Side chains at the interface of a minibinder and an AlpA family regulator

The starting design was a 68-residue minibinder, two helices joined by a loop, and in the model it laid both helices against its target, an AlpA family transcriptional regulator from Betaproteobacteria. Nothing here was measured: every structure and every effect on binding was a prediction.

The target sequence: MNIKKASANPRQPVRVSPHGNFNFDELPDTGFMRQPKVLEVVPFSSATLWRHCKNGQFPKPVKLSERVTAWNVGLIRQWLLAQADKGEAV

The starting binder: DDDDDDDDDDLERLYRTAKRSLRRLLRQGGEGGDDDPDYYPTVSLLQWIVRKLERKIARRRARRRRSS

Predicted starting complex, target first:
Amino acid sequence: MNIKKASANPRQPVRVSPHGNFNFDELPDTGFMRQPKVLEVVPFSSATLWRHCKNGQFPKPVKLSERVTAWNVGLIRQWLLAQADKGEAV
Amino acid sequence: DDDDDDDDDDLERLYRTAKRSLRRLLRQGGEGGDDDPDYYPTVSLLQWIVRKLERKIARRRARRRRSS
């Protein structure tokens, strides 16, 4: 069994970001997460997740293939940043 | 009085949820759960947001403790 098979979907060019002193994740802007993992990151039910997608309150998923729907990790990160900032008093 | 804590409660809830999910996923990775292609992107995102929220909450608590 070979696990080093790196032939998934090499469509995205690699972006080199020279940052991440304590942010070593180098967050790939092109990473994707399916719904079960998205629900791990946000405190949503499945129904709430899809309602926010329709309302524009959460990034919409994309179809990676006919049977695979996933969310872009970078867009989820931006949404989480906005949530962290919402505590600012206005 | 008690009005200022609503926003802090939401931030702390998000932090606790993310921290709990991170701990769960790290345990799953030690049991072979890291075969899921979604695993590493999810862990990286959780680690990042946990650090961001931790710093933000600590600053807010220090600021509130010093406010006059």
């Amino acid at each position: 069994m070979n696990i080093k098979k790196a032939s998934a979907n090499p469509r995205q060019p690699v972006r080199v970001s020279p940052h991440g002193n304590f942010n070593f994740d180098e967050l790939p802007d092109t990473g994707f997460m399916r719904q079960p993992k998205v629900l791990e990151v946000v405190p949503f039910s499945s129904a709430t997740l899809w309602r926010h997608c329709k309302n524009g309150q959460f990034p919409k998923p994309v179809k990676l293939s006919e049977r695979v729907t996933a969310w872009n990790v970078g867009l989820i990160r931006q949404w989480l940043l906005a949530q962290a900032d919402k505590g600012e008093a206005v | 009085d008690d009005d200022d804590d609503d926003d802090d409660d939401d931030l702390e809830r998000l932090y606790r949820t993310a921290k709990r999910s991170l701990r769960r996923l790290l345990r799953q990775g030690g049991e072979g759960g890291d075969d899921d292609p979604d695993y590493y992107p999810t862990v990286s995102l959780l680690q990042w947001i946990v650090r961001k929220l931790e710093r933000k909450i600590a600053r807010r608590r220090a600021r509130r403790r010093r406010s006059s």

The binder's second helix covered a largely hydrophobic surface. Its Leu45 sat among the target's Met33, Val41, Ile76, Arg77 and Leu80, while its Leu46, Trp48 and Ile49 lay against the same patch and nearby Leu81. Polar contacts ran around the edge. From the first helix, Ser21 and Arg24 engaged the target's Glu40; from the loop, Asp36 and Asp38 paired with the target's Lys37 and Arg34; and farther down the second helix, Lys56 met the target's Asp85.

A script chose the replacements, all of them in the binder. Each mutant was made from, and compared with, the best design up to that point, which I will call the reference.

1. Asp36Glu scored far below the starting design. The loop aspartate had formed a salt bridge with the target's Lys37, and with glutamate there the binder could no longer be placed reliably. The charge was the same and the side chain just one methylene longer, which suggested that geometry mattered in this loop.

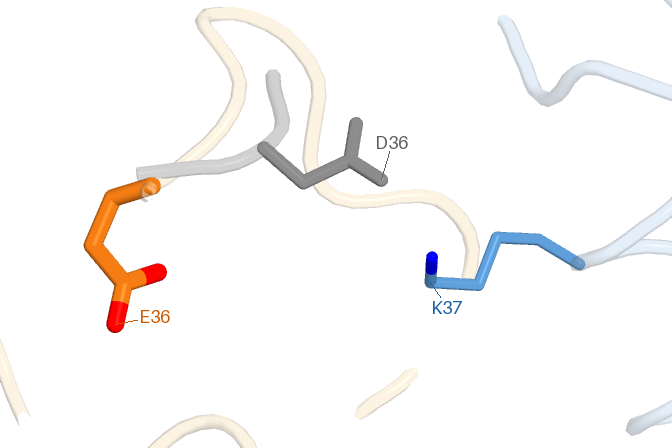
Asp36Glu laid onto the earlier pose, with the old side chain in gray, the new one in orange and the target's Lys37 in blue. Each close-up shows one of several predicted models, with close polar atoms joined by dashes; only those that persist from model to model count as bonds in the text.

2. Asp7Glu with Asp38Leu was predicted to bind much worse, and gave no trustworthy pose. Asp7 had only rested on the target's Gly87, whereas Asp38 had held the target's Arg34 by a salt bridge and a backbone hydrogen bond. A leucine side chain could supply neither, making it the likelier cause, though the replacements were not tested apart.

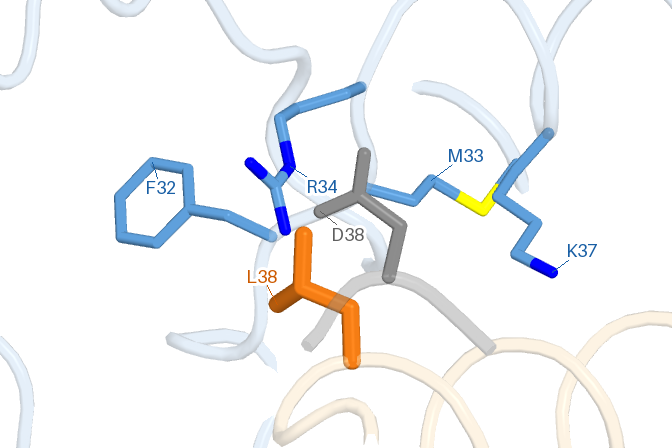
Asp38Leu beside the target's Phe32, Met33, Arg34 and Lys37.

3. Tyr39Ile and Leu45Asn, both in the second helix, together scored far below the reference. Tyr39 had merely grazed the target's Lys37, but Leu45 had filled the middle of the hydrophobic patch. Burying a polar amide there would be costly, and that may be why this double mutant found no convincing position.

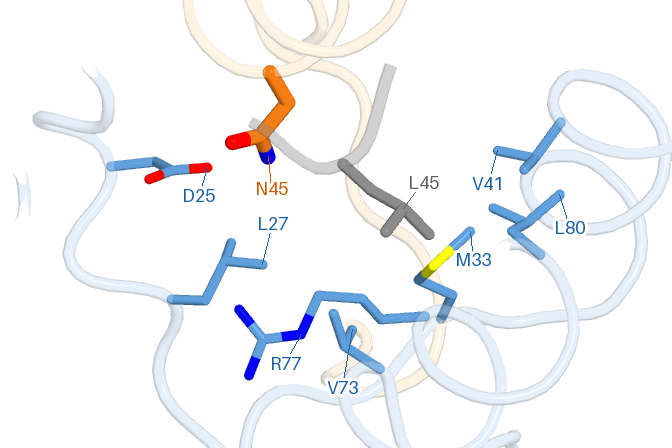
Leu45Asn overlaid on the earlier pose, among target residues including Met33, Val41, Arg77 and Leu80.

4. With Asp10Leu and Leu46Tyr, predicted binding was far worse, and the docking became uncertain. Asp10 had lacked a regular partner, while Leu46 had leaned on the target's Val41. Perhaps a larger ring tipped with a hydroxyl did not fit there, although an effect of Leu10 could not be excluded.

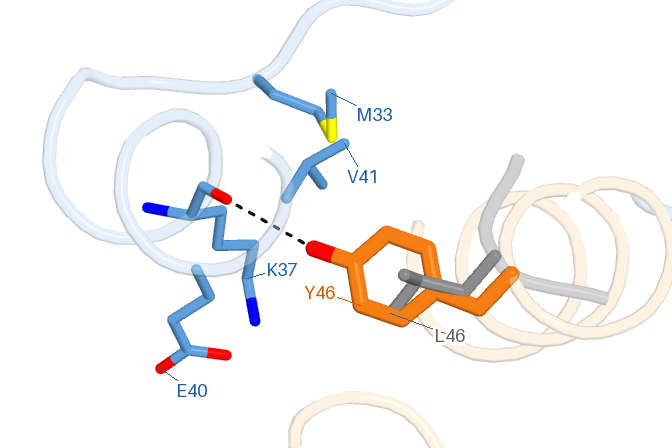
Leu46Tyr with the target's Met33, Lys37, Glu40 and Val41.

5. Thr17Arg, in the first helix, scored above the starting design and became the reference. Threonine had hardly reached the target's Pro43. Arginine lay along the target's Val42 and Pro43 and hydrogen-bonded to the backbone of Leu39 and Val42. Its length probably closed the gap, bringing a good hydrogen-bond donor to the carbonyls at the end of a target helix.

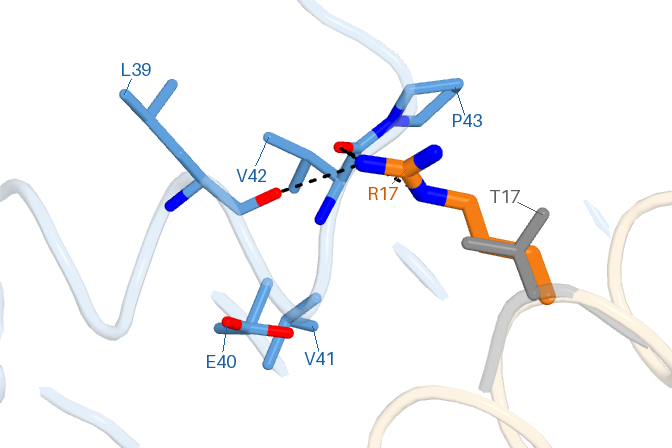
Thr17Arg next to the target's stretch from Leu39 to Pro43.

6. Ser21Asn was predicted to bind worse. Like serine, asparagine hydrogen-bonded to both the backbone and the side chain of the target's Glu40. Elsewhere, the target's Lys37 lost its contact with binder Leu25 and a salt bridge with binder Asp38, which now pressed against the target's Arg34. The larger side chain may have kept its own bonds at the price of shifting its neighbours.

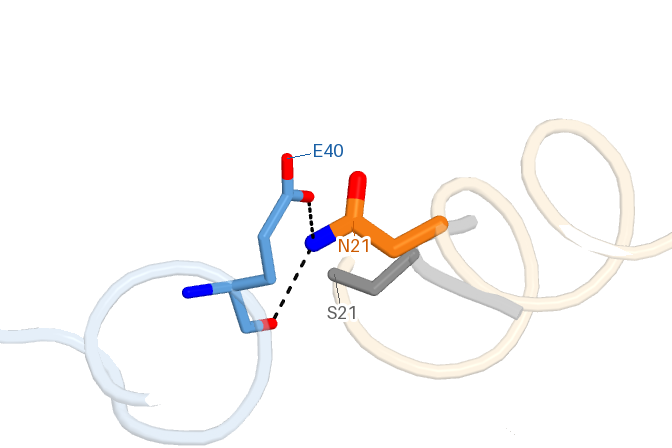
Ser21Asn and the target's Glu40.

7. The combination of Asp8Leu, Asp36Glu and Lys56Arg scored far below the reference, with no dependable placement. Asp8 had made no lasting contact, while Asp36 and Lys56 had formed salt bridges with the target's Lys37 and Asp85. Asp36Glu had already done similar damage alone, so the result said little about the other two.

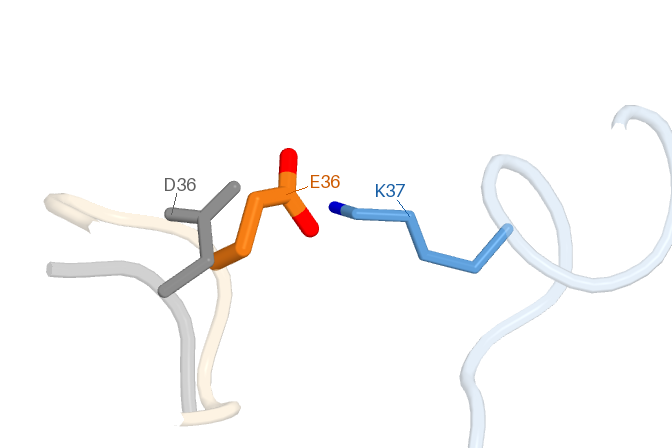
Asp36Glu superimposed on the earlier pose, near the target's Lys37.

8. The mutant carrying Asp10Arg, Ser44Arg and Ile49Phe was predicted to bind better, and all three were carried forward. Unlike the aspartate, Arg10 reached the target, hydrogen-bonding to the backbone of Gln83 and Lys86. Arg44 only brushed the target's Glu26, and Phe49 covered the target's Leu80 as isoleucine had, while binder Leu45 lost touch with the target's Val73. The new bonds, the broader ring or the added positive charge could each have helped.

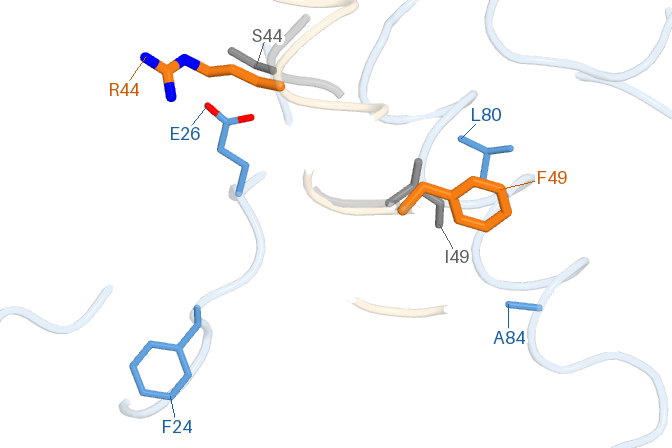
Ser44Arg and Ile49Phe with the target's Phe24, Glu26, Leu80 and Ala84.

9. Arg10Glu, Arg17Thr and Phe49Leu together scored below the new reference. Glu10 gave up the bonds to the target's backbone, Thr17 no longer reached the target's Pro43, and Leu49 still met the target's Leu80. Since arginine had outdone threonine at position 17 on its own, that reversal plausibly explained part of the loss.

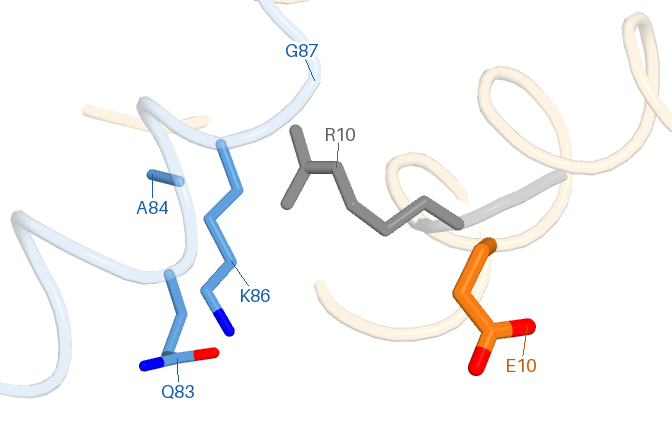
Arg10Glu near the target's Gln83, Ala84, Lys86 and Gly87.

10. For Arg17Ile with Phe49Tyr, the prediction was much worse binding, without a credible pose. Arg17 had lain on the target's Pro43 and Phe49 on its Leu80. Isoleucine lacked arginine's reach, and tyrosine brought a hydroxyl toward a hydrophobic surface; either could have been responsible.

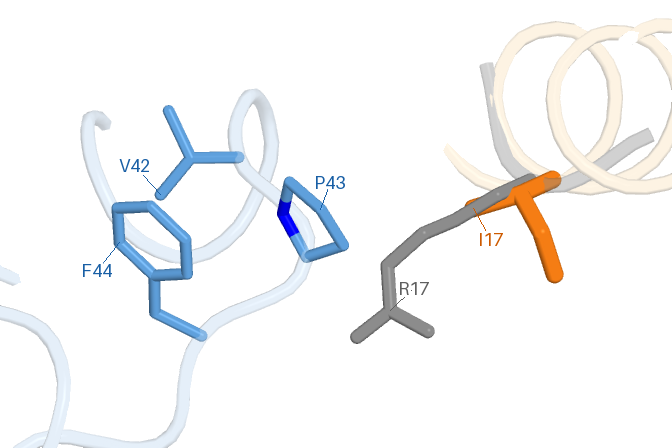
Arg17Ile laid onto the earlier pose, by the target's Val42, Pro43 and Phe44.

11. Arg10Lys scored about level with the reference, so arginine stayed. Lysine let go of the target's Gln83 and Lys86, while binder Leu11 picked up the target's Gly87 and binder Arg63 formed a salt bridge with the target's Glu88. Either those gains compensated, or the bonds made by Arg10 were worth less than they looked.

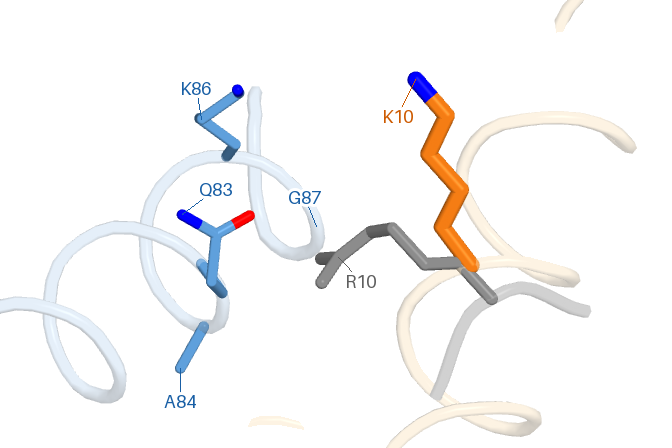
Arg10Lys beside the target's Gln83, Ala84, Lys86 and Gly87.

12. Pro41Ile, early in the second helix, was predicted to bind better and was kept. Proline had only skimmed the target's Val73, whereas isoleucine settled against both Val73 and Pro28. Binder Leu45 also gained contact with the target's Leu27 and Val73. The branched side chain appeared to extend the hydrophobic core of the interface.

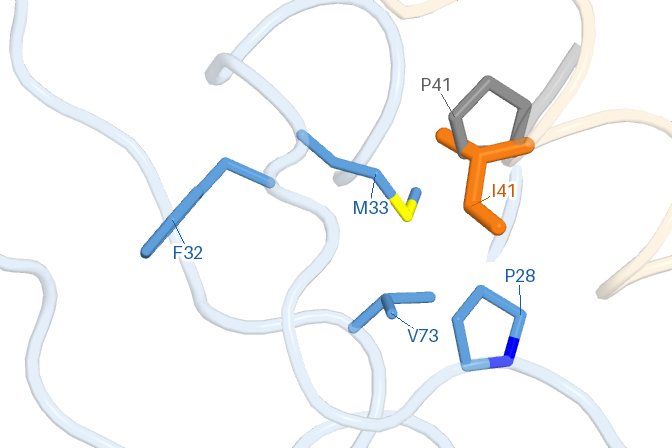
Pro41Ile among the target's Pro28, Phe32, Met33 and Val73.

13. Thr42Asn with Lys52Leu scored far below the reference. Asn42 still touched the target's Met33 and Lys37, and Leu52 kept the target's Leu81 and added Ala84, so the local contacts did not explain the drop. Farther away, binder Leu45 lost the target's Leu27 and Val73, and binder Arg10 its bond to the target's Gln83, hinting that the whole binder had shifted.

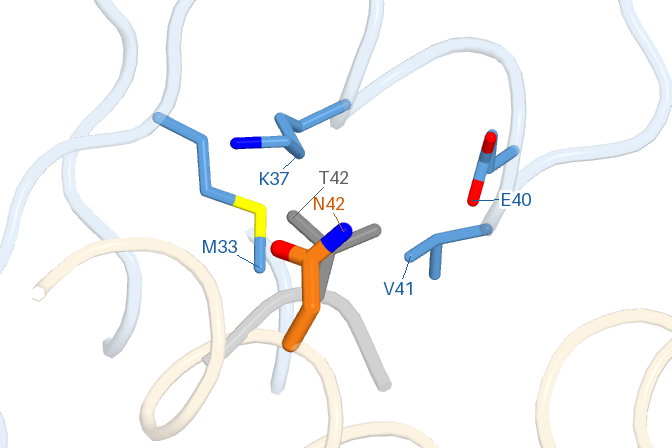
Thr42Asn against the target's Met33, Lys37, Glu40 and Val41.

14. Arg17Gln and Leu25His, both in the first helix, gave worse predicted binding. Glutamine lost arginine's hydrogen bond to the backbone of the target's Val42 and scarcely met Pro43. Histidine lay on the target's Lys37 and Glu40 just as leucine had. The contacts pointed to position 17, without clearing the histidine.

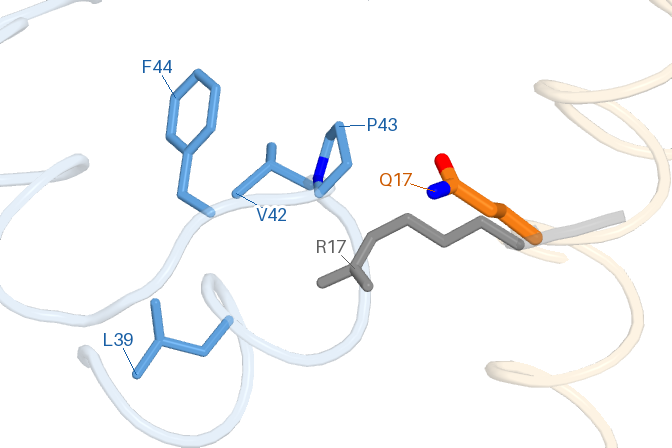
Arg17Gln with the target's Leu39, Val42, Pro43 and Phe44.

15. Asp1Ser with Leu14Met scored above the reference and took its place. Neither residue at position 1 engaged the target steadily. At position 14, leucine had by now been resting on the target's Gln83, and methionine reached Ala84 as well. Its longer, flexible chain may have followed that helix more closely, though removing a negative charge at the terminus could also have counted.

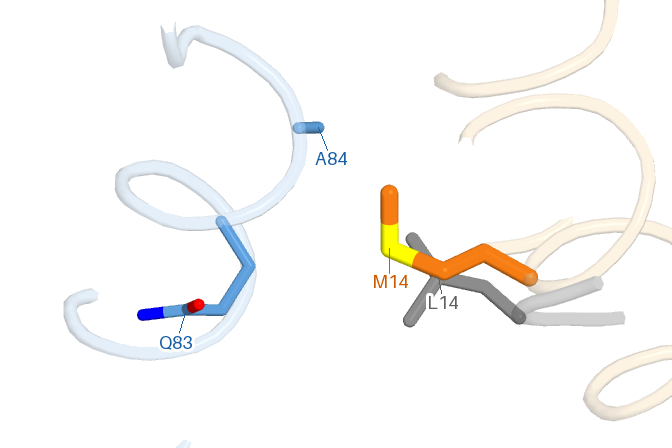
Leu14Met beside the target's Gln83 and Ala84.

16. The mutant with Met14Gln, Tyr39Leu and Arg63Gln was predicted to bind worse. Gln14 kept only a faint touch on the target's Gln83 and Ala84, Leu39 preserved the contact with its Lys37, and Gln63 lost a marginal one with its Glu88. That fitted a preference for a nonpolar side chain at position 14, but did not isolate it.

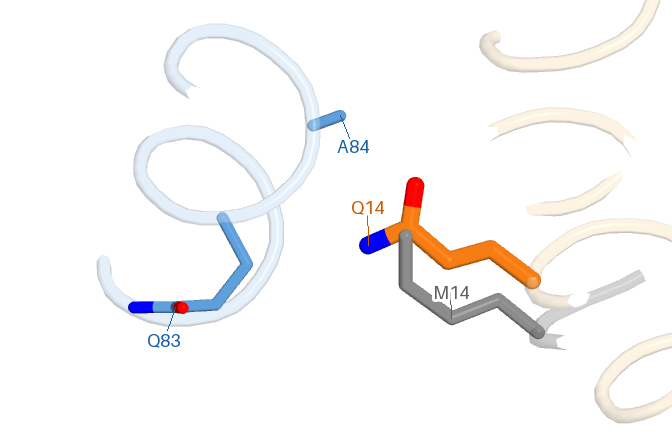
Met14Gln facing the target's Gln83 and Ala84.

17. Lys56Arg left predicted binding essentially unchanged and was not adopted. Lysine had formed a salt bridge with the target's Asp85; arginine paired with Glu88 instead and hydrogen-bonded to the backbone of Ala84. This acidic stretch of the target seemed to accept either positive side chain.

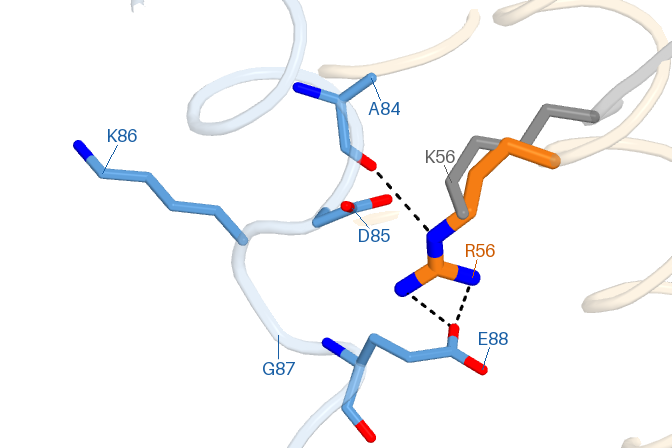
Lys56Arg along the target's residues from Ala84 to Glu88.

18. Asp6Ala and Asp7Val together scored above the reference, and both were retained. Neither aspartate had a consistent contact in the reference. Ala6 had none either, but Val7 sat against the target's Gly87. A compact nonpolar group may have suited the exposed backbone of a glycine, or thinning the binder's run of aspartates may have steadied its first helix.

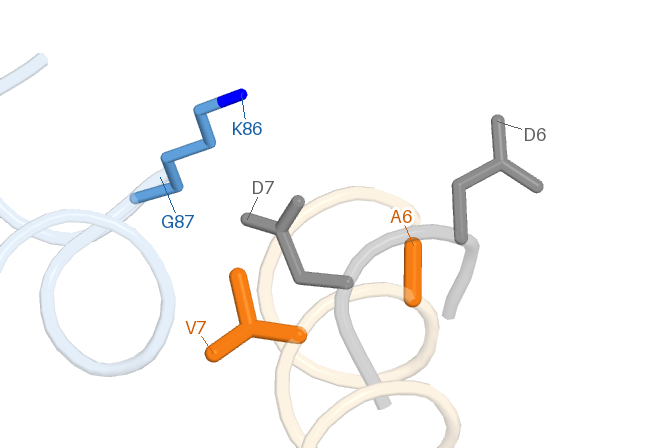
Asp7Val and Asp6Ala near the target's Lys86 and Gly87.

19. Arg10Tyr with Leu25Gln was predicted to bind worse. Tyr10 stayed on the target's Lys86 and bonded to Gln83, though no longer to its backbone, while Gln25 added a hydrogen bond to the target's Lys37 and a contact with Glu40. However, binder Asp38 lost its salt bridge to that lysine, and binder Met14 and Leu45 parted from the target's Ala84 and Val73, respectively. The new bonds apparently did not repay those losses.

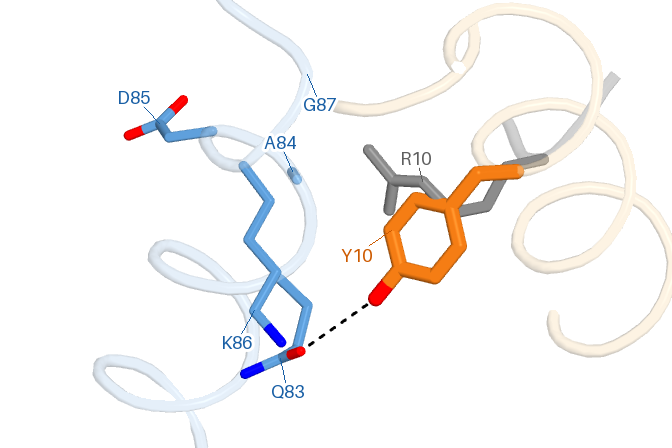
Arg10Tyr along the target's residues from Gln83 to Gly87.

The best design overall was mutant 18, carrying Asp1Ser, Asp6Ala, Asp7Val, Asp10Arg, Leu14Met, Thr17Arg, Pro41Ile, Ser44Arg and Ile49Phe. It scored far above the starting design, and its interface was modelled with confidence.

Its sequence: SDDDDAVDDRLERMYRRAKRSLRRLLRQGGEGGDDDPDYYITVRLLQWFVRKLERKIARRRARRRRSS

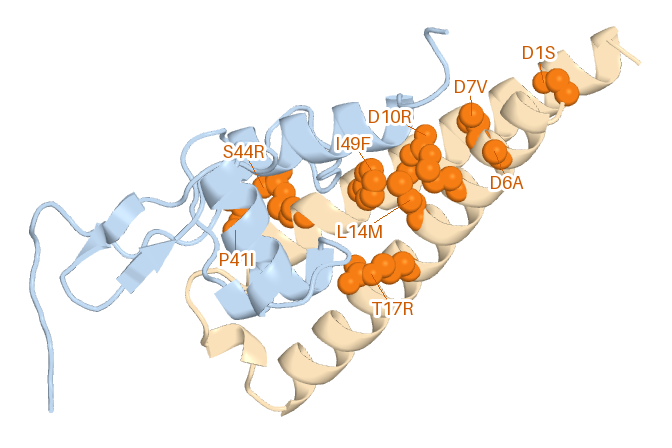
The whole final complex, with the target in pale blue, the binder in pale orange and the side chains that differ from the start as orange spheres.

So what did this target want from a binder? The predictions favored a hydrophobic face on the second helix, with Leu45 at its centre and Ile41, Leu46, Trp48 and Phe49 around it, covering the target's Met33, Val41, Val73, Leu80 and Leu81. On the first helix they favored arginine at position 17, long enough to bond to the target's backbone around Val42. Arg17 and Ile41 were the only gains shown by single replacements; nonpolar Val7 and Met14, like Arg10 and Phe49, arrived in company.

Around that core, the predictions favored matching charges: aspartates at binder positions 36 and 38 by the target's Lys37, Arg24 by its Glu40, and lysine or arginine at 56 by its Asp85 and Glu88. They argued against lengthening the binder's Asp36 or Ser21, even conservatively. Less directly, from combined replacements, they argued against polar groups at binder positions 14, 25, 45, 46 and 49, against leucine at 38, and against pairing Asn42 with Leu52.